# A minibinder meets the loops of an OmpA family protein

An isoleucine sits in a loop on an OmpA family protein from Desulfosarcina cetonica, a hydrophobic side chain at a site that also offers aromatic rings and charged residues. A helical, 64-residue minibinder is modelled against this surface.

Target sequence: APAPPPTTILDQSKDVWSFENIHFAFDSAVLTPDSFAILDQIVDALNTYPNLNVLVEGHTDSIGTNAYNLKLSKRRAQAVVDYLVSKGISPSRLSSEGFGEERPIASNKTAEGRAHNRRVQFDRVE

Starting binder: MTQIEKDQIEFFNAIEEKMNEMTIEEVKQFYKDRVDDFPPKERKHFKKLYLKVMEEKKKKKALQ

A model of the two together, with the target as the first chain:
Amino acid sequence: APAPPPTTILDQSKDVWSFENIHFAFDSAVLTPDSFAILDQIVDALNTYPNLNVLVEGHTDSIGTNAYNLKLSKRRAQAVVDYLVSKGISPSRLSSEGFGEERPIASNKTAEGRAHNRRVQFDRVE
Amino acid sequence: MTQIEKDQIEFFNAIEEKMNEMTIEEVKQFYKDRVDDFPPKERKHFKKLYLKVMEEKKKKKALQ
Repeated sequence: APAPPPTTILDQSKDVWSFENIHFAFDSAVLTPDSFAILDQIVDALNTYPNLNVLVEGHTDSIGTNAYNLKLSKRRAQAVVDYLVSKGISPSRLSSEGFGEERPIASNKTAEGRAHNRRVQFDRVE
Repeated sequence: MTQIEKDQIEFFNAIEEKMNEMTIEEVKQFYKDRVDDFPPKERKHFKKLYLKVMEEKKKKKALQ
């Protein structure tokens, strides 16, 4: 099938986009290079829709304390924002927030569930 | 020191703090459930921390 334009990674029929393939070094906010392809597609989408503003949400599993996980998740979300800014996206279009372990989408009792909870989410704002 | 090394120190300090607030049985279960999430070299650090916390908890229990 023909590849839709890069804007399909941020499908405009949705207000929320979740990514489990944006990765960080173990228990760090340093993005790993295997994340750059997906992040570059997000840059392309943001350039295609210049009025789209987004909140970047960080989410962790439950391995650390609540306080630590909140801090880690905010740092991870900010690292994503910093990457997008480094690629030319105006900082005024971007915000970041960390939710730590407070919004799981799967069980923190299994390795598979923890992997699903370790994610970055983008929310349309305005 | 690299940012990754600083992050690792902070991470393991947070894990120790969490385990110190648990009961002996909760610490055992926490370790068993999560050790395989760690890269192999970080598993050694986690194990050392687990054994440290368990020994300290057993000493405290023995004094009661």

All structures and binding effects here are computed estimates that only experiments could confirm. Each design mutates the incumbent, the best binder so far. Mutated residues always belong to the binder, and the partners they touch belong to the target.

## Around the target's Ile63

The first design makes Ile15Val in helix 1, where the isoleucine rests against target Ile63. It is likely an improvement in binding and becomes the incumbent. Valine only grazes Ile63, so the contacts do not explain the gain.

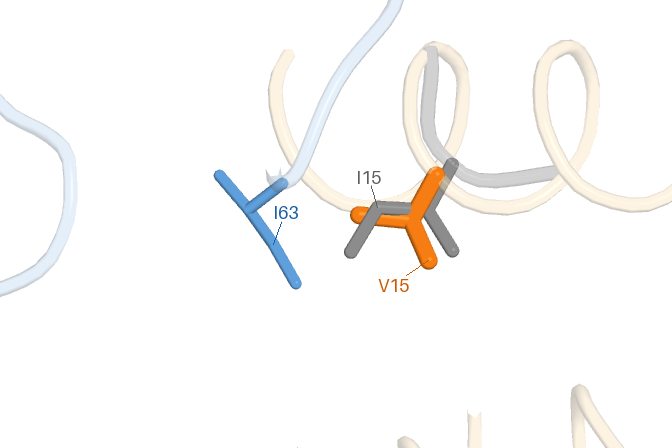
Ile15Val beside target Ile63, with the old side chain gray, the new one orange and target residues blue. Throughout, dashed lines are the polar contacts of just the one model drawn; the text follows the consensus of the predictions, so the two can differ.

Next come Gln8Asp and Ala14Ser in helix 1, with Asp33Ser and Arg34Trp in helix 2. Gln8 has no steady partner, Ala14 touches Tyr68, and Asp33 makes a backbone hydrogen bond to Arg114. Arg34 contacts Ser62, Ile63 and Asn108 but brings its positive charge near Arg114.

This variant shows better predicted binding, and all four mutations are kept. Ser14 adds hydrogen bonds to Thr65, and Ser33 to Arg114 and the Lys109 backbone. Trp34 lies across Asp61, Ser62, Ile63 and Arg114 without the arginine's repulsion. Together these changes may outweigh placing Asp8 near the target's acidic Asp27.

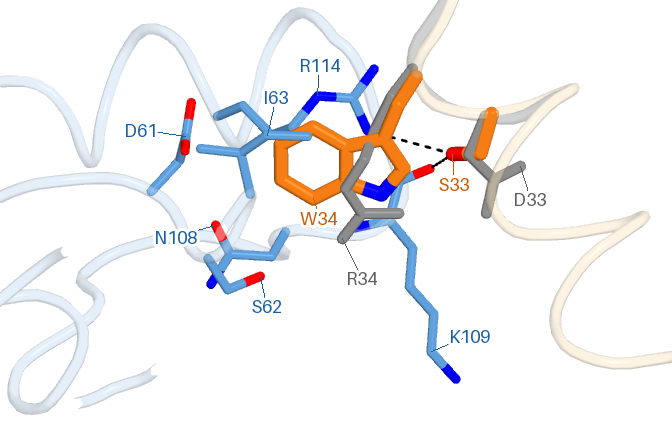
Arg34Trp and Asp33Ser near target Ser62, Ile63, Lys109 and Arg114.

## Helix 1 and the target's aromatic rings

Glu10Arg reverses the charge of a residue that leans on Tyr68 and forms a salt bridge with Lys71. Next to the incumbent, it is predicted to bind far worse. Arg10 loses both contacts and approaches target Arg75, which suggests repulsion from this basic helix.

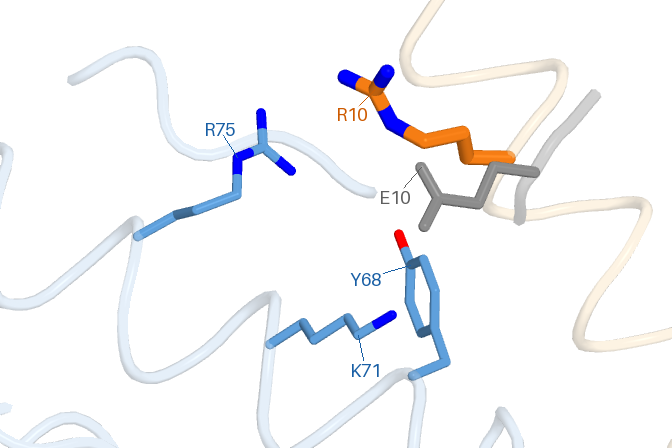
Glu10Arg near target Tyr68, Lys71 and Arg75.

Another design combines Ile4Lys, Phe11Lys, Lys41Glu and Phe46Leu. Of the replaced residues, only Phe11 holds steady contacts, nestling among Phe26, Asp27, Ile63 and Tyr68. The set makes a much poorer binder in prediction, with no reliable bound arrangement. Putting lysine's charge in largely hydrophobic surroundings is a plausible cause, though it is not tested alone.

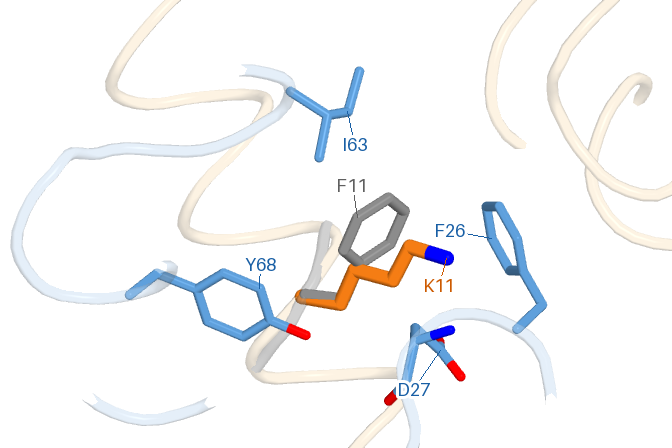
Phe11Lys, overlaid on the earlier pose, among target Phe26, Asp27, Ile63 and Tyr68.

Asp8Gln restores the original residue where aspartate sits near Asp27. It is likely a wash for binding, so Asp8 stays. Glutamine merely brushes Phe26, and the nearby like charge apparently costs little.

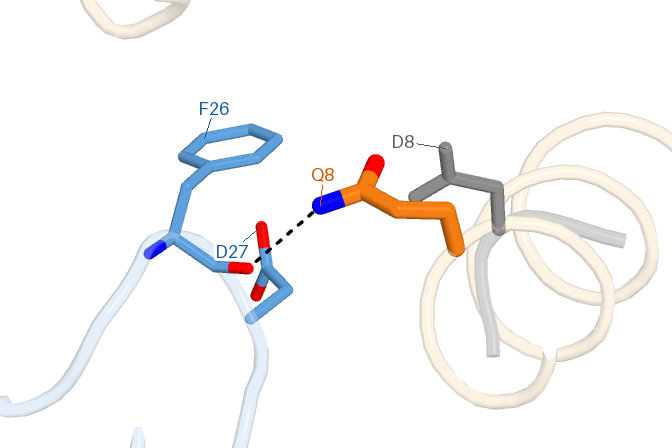
Asp8Gln near target Phe26 and Asp27.

Phe11Lys returns with Asp8Ala, Asp36Lys and Glu42Gln. Besides the Phe11 contacts and Asp8's approach to Asp27, this involves Glu42 in helix 3, which touches Phe26; Asp36 has no regular partner. The variant shows far poorer predicted binding and cannot be placed with confidence. Lys11 is again a suspect, although Lys36 could also be repelled by target Arg114.

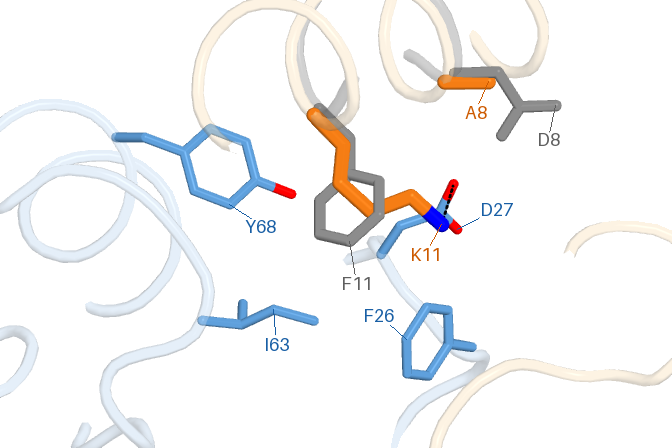
Phe11Lys and Asp8Ala near target Phe26, Asp27, Ile63 and Tyr68.

## The loop from Ser62 to Thr65

Asp7Glu, Glu17Asp, Lys18Ser and Pro39Gly are made together. Asp7 pairs with Arg75, Glu17 touches Thr65, Lys18 hydrogen-bonds to the backbone of Ser62 and Gly64, and Pro39 rests on Phe26. This design is expected to bind far worse than the incumbent, and its position is uncertain. Shorter side chains at 17 and 18 may fall short of the target loop, while glycine may loosen the binder's own loop.

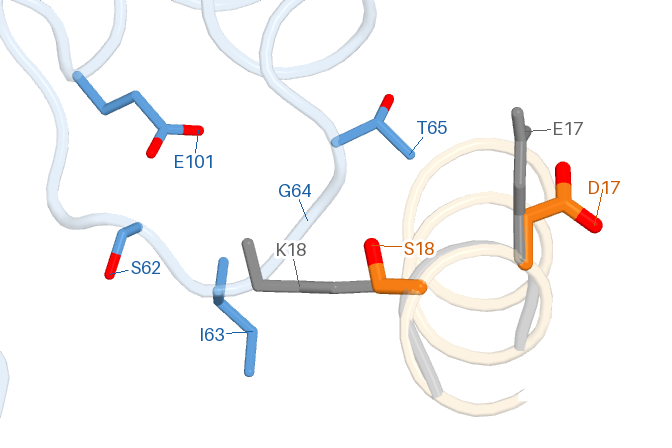
Lys18Ser and Glu17Asp, overlaid on the earlier pose, near target Ser62, Gly64 and Thr65.

The next design carries Ser14His, Phe30Gly, Trp34Val and Glu42Ile. Ser14 bonds to Thr65, Phe30 and Trp34 both meet Ile63, and Glu42 touches Phe26. The result is a much poorer predicted binder with no dependable pose. Histidine may crowd Thr65, while losing both aromatic rings may uncover Ile63 and weaken helix 2.

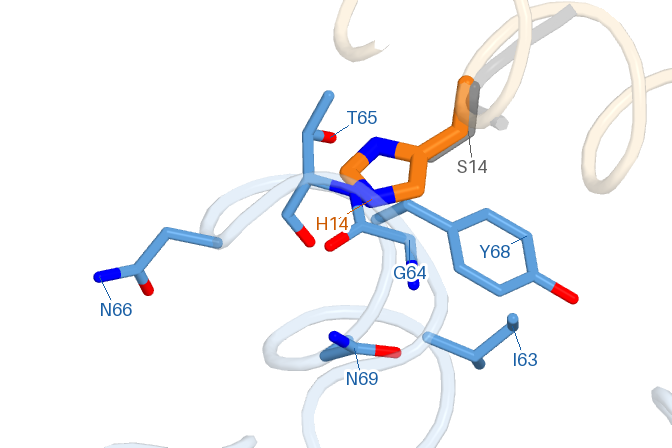
Ser14His, overlaid on the earlier pose, near target Thr65 and Tyr68.

Asp8Gly, Glu10Tyr, Ser14Ala and Glu17Gln all fall in helix 1, where the old residues face Asp27, Lys71, Tyr68 and Thr65. The combination is likely a large setback for binding. Gln17 still touches Thr65, but Ala14 cannot supply serine's hydrogen bonds. Tyr10 gives up the salt bridge and hardly reaches Tyr68, and Gly8 only skims Asp27. The lost hydrogen bonds and a helix-weakening glycine may both contribute.

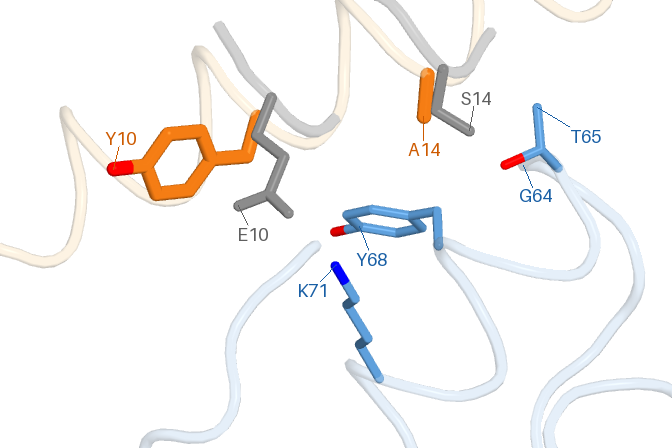
Ser14Ala and Glu10Tyr near target Thr65, Tyr68 and Lys71.

## Around the target's Phe26 and Asp27

Asp8Asn, Pro39Arg and Glu42Arg alter the acid near Asp27 and both the proline and glutamate that lie against Phe26. This variant shows far poorer computed binding. Arg42 keeps touching the ring, but Arg39 and Asn8 find no steady partner. Losing proline's compact, rigid surface may matter, as may the added positive charge.

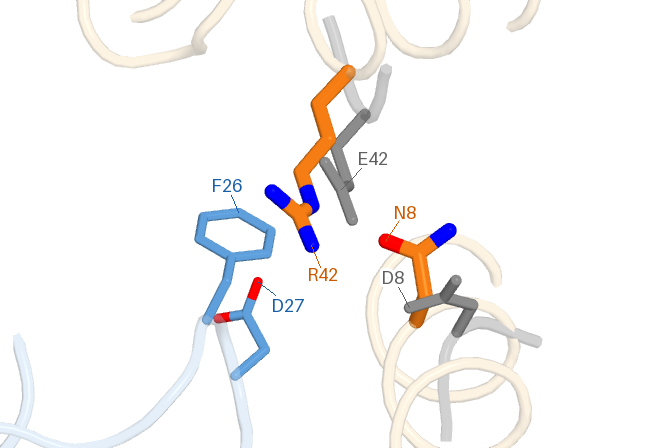
Glu42Arg and Asp8Asn near target Phe26 and Asp27.

Next are Asp8Ala, Phe11Arg, Phe30Ala and Lys61Glu. Binder Asp8 lies near Asp27, Phe11 among the target's rings and Phe30 against Ile63, while binder Lys61 has no steady contact. The design is predicted to bind about as well as the incumbent, which stays.

Arg11 keeps contact with Tyr68, forms a salt bridge with Asp27 and hydrogen-bonds to the Ile63 backbone. The other new residues have no partners, but binder Lys18 now pairs with target Glu101. A positive charge can therefore fit at position 11, perhaps because arginine's broad tip finds partners that lysine's does not.

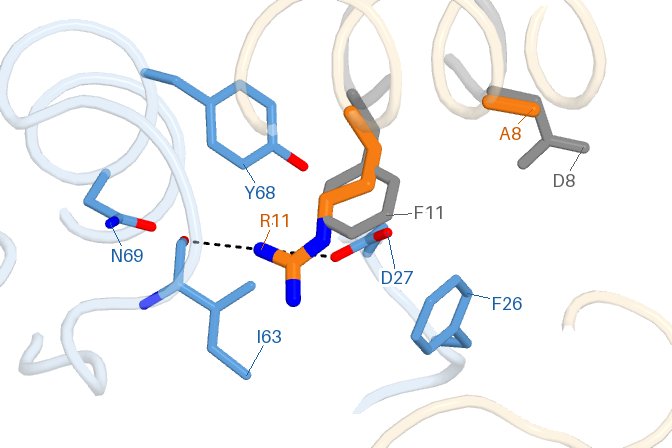
Phe11Arg and Asp8Ala near target Asp27, Ile63 and Tyr68.

## The rim of the site and Arg114

Ile4Lys, Glu21Ser, Asp36Glu and Glu42Gln come next. Only Glu42 has a steady partner beforehand, Phe26. The set makes a better predicted binder and becomes the incumbent. Lys4 forms a salt bridge with Asp27, and the longer Glu36 reaches Ala111 and pairs with Arg114. Gln42 stays on Phe26, and Ser21 makes no lasting contact. Better charge matching may help, but no mutation can be credited alone.

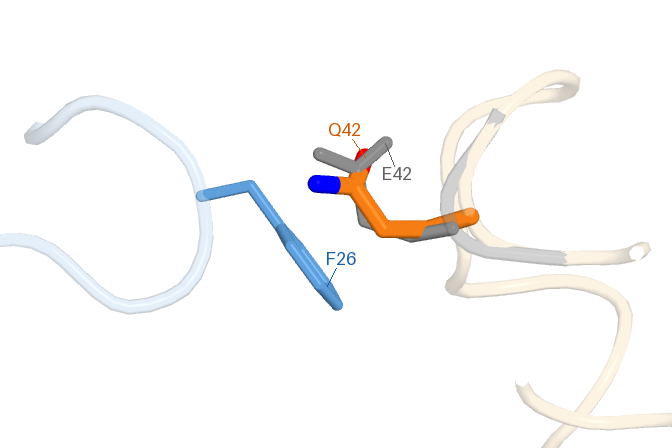
Glu42Gln beside target Phe26.

Glu36Gln neutralizes the residue now touching Ala111 and Arg114. It is likely a wash for binding, and Glu36 remains. Glutamine keeps the Ala111 contact without the salt bridge, so that bridge seems dispensable.

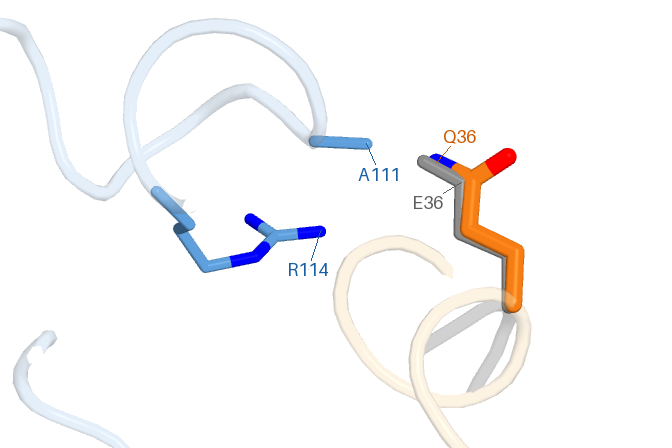
Glu36Gln near target Ala111 and Arg114.

Ser14Arg, Ser33Ala and Glu36Phe replace the serine bonded to Thr65, the serine bonded to Lys109 and Arg114, and the glutamate beside Ala111. The variant shows far poorer predicted binding, without a trustworthy pose. Arginine may be too large for position 14, and alanine lacks the hydroxyl used at 33.

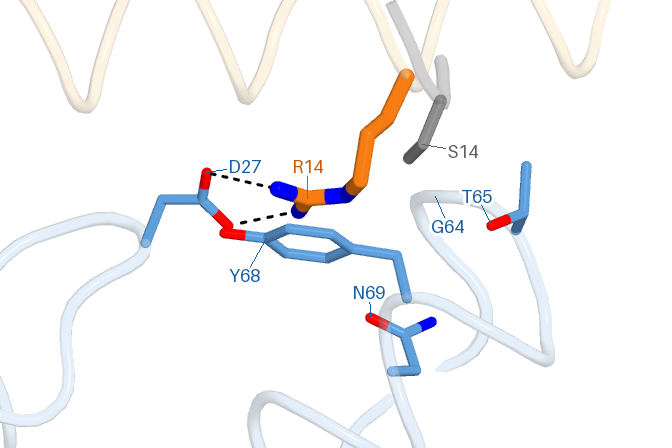
Ser14Arg near target Gly64, Thr65 and Tyr68.

## Between the target's Tyr68, Ile63 and Arg114

Phe11Met, Phe30Ala and His45Lys change the ring among Phe26, Asp27, Ile63 and Tyr68, the other ring on Ile63, and a helix 3 residue without target contacts. This design is predicted to bind better and replaces the incumbent.

Met11 keeps Phe26, Asp27 and Tyr68 but releases Ile63, while Ala30 and Lys45 have no steady partners. Binder Asp37 moves against Ile63, and Lys18 pairs with Glu101. Both shifts also appear in the earlier Phe30Ala design, so removing bulk at 11 and 30 may let the helices settle differently.

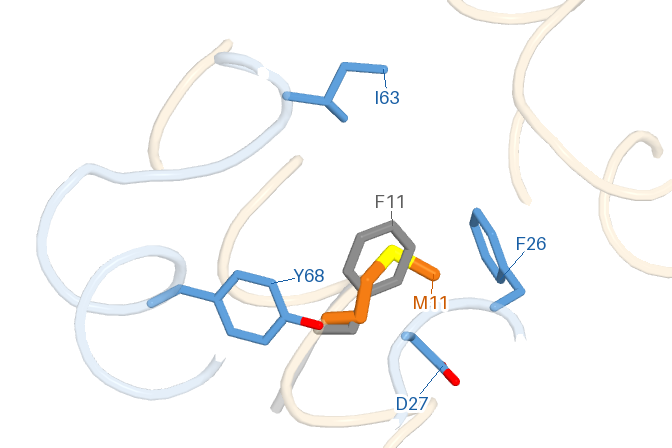
Phe11Met among target Phe26, Asp27, Ile63 and Tyr68.

Glu10Ala trims the side chain that contacts Tyr68 and pairs with Lys71. It gives a roughly equivalent predicted binder, so Glu10 is retained. Alanine scarcely touches Tyr68 and loses the salt bridge. The earlier Glu10Arg penalty therefore probably reflects what arginine adds more than the loss of glutamate.

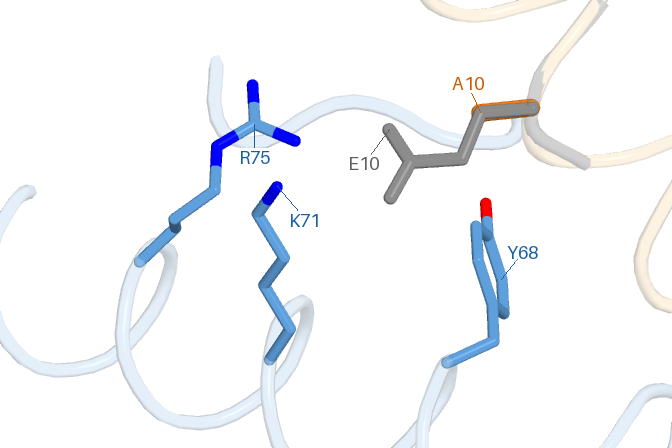
Glu10Ala near target Tyr68, Lys71 and Arg75.

Ser14Tyr, Ser33Glu, Asp37Trp and Phe38Ile alter both hydrogen-bonding serines, the aspartate paired with Arg114 and Arg118, and a loop residue resting on Phe26. The set is likely a large setback for binding, and no convincing complex emerges. Larger side chains may crowd the serines' positions, and tryptophan cannot replace the salt bridges.

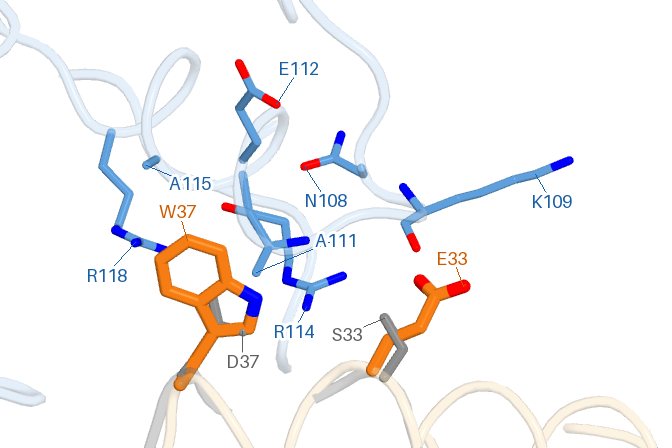
Asp37Trp and Ser33Glu, overlaid on the earlier pose, near target Lys109, Arg114 and Arg118.

## The whole interface

The best design carries Ile4Lys, Gln8Asp, Phe11Met, Ala14Ser, Ile15Val, Glu21Ser, Phe30Ala, Asp33Ser, Arg34Trp, Asp36Glu, Glu42Gln and His45Lys. It is predicted to bind far better than the start, with a confidently modelled interface, although the Lys4 and Glu36 salt bridges no longer appear.

Final binder: MTQKEKDDIEMFNSVEEKMNSMTIEEVKQAYKSWVEDFPPKQRKKFKKLYLKVMEEKKKKKALQ

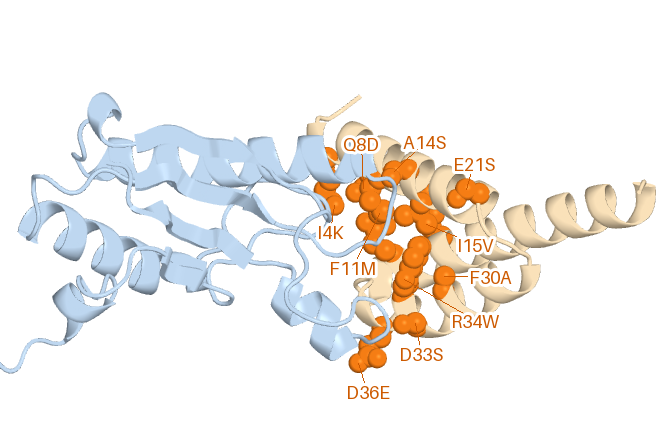
The final complex, with the target pale blue, the binder pale orange and side chains that differ from the start shown as orange spheres.

The predictions favor methionine at binder position 11, against the target's Phe26 and Tyr68, and small hydrogen-bonding serines at 14 and 33. Around target Ile63 they favor Trp34, with the smaller Val15 and Ala30. They also support keeping Lys18 by the target's loop backbone and Glu101, Asp37 by its Arg114 and Arg118, and Phe38 and Pro39 on its Phe26. Most of these preferences come from grouped mutations and remain tentative.

The acids at binder positions 8, 10 and 36 each seem optional. The predictions disfavor arginine at 10 and, less directly, lysine at 11, bulky residues at 14 and the loss of Pro39.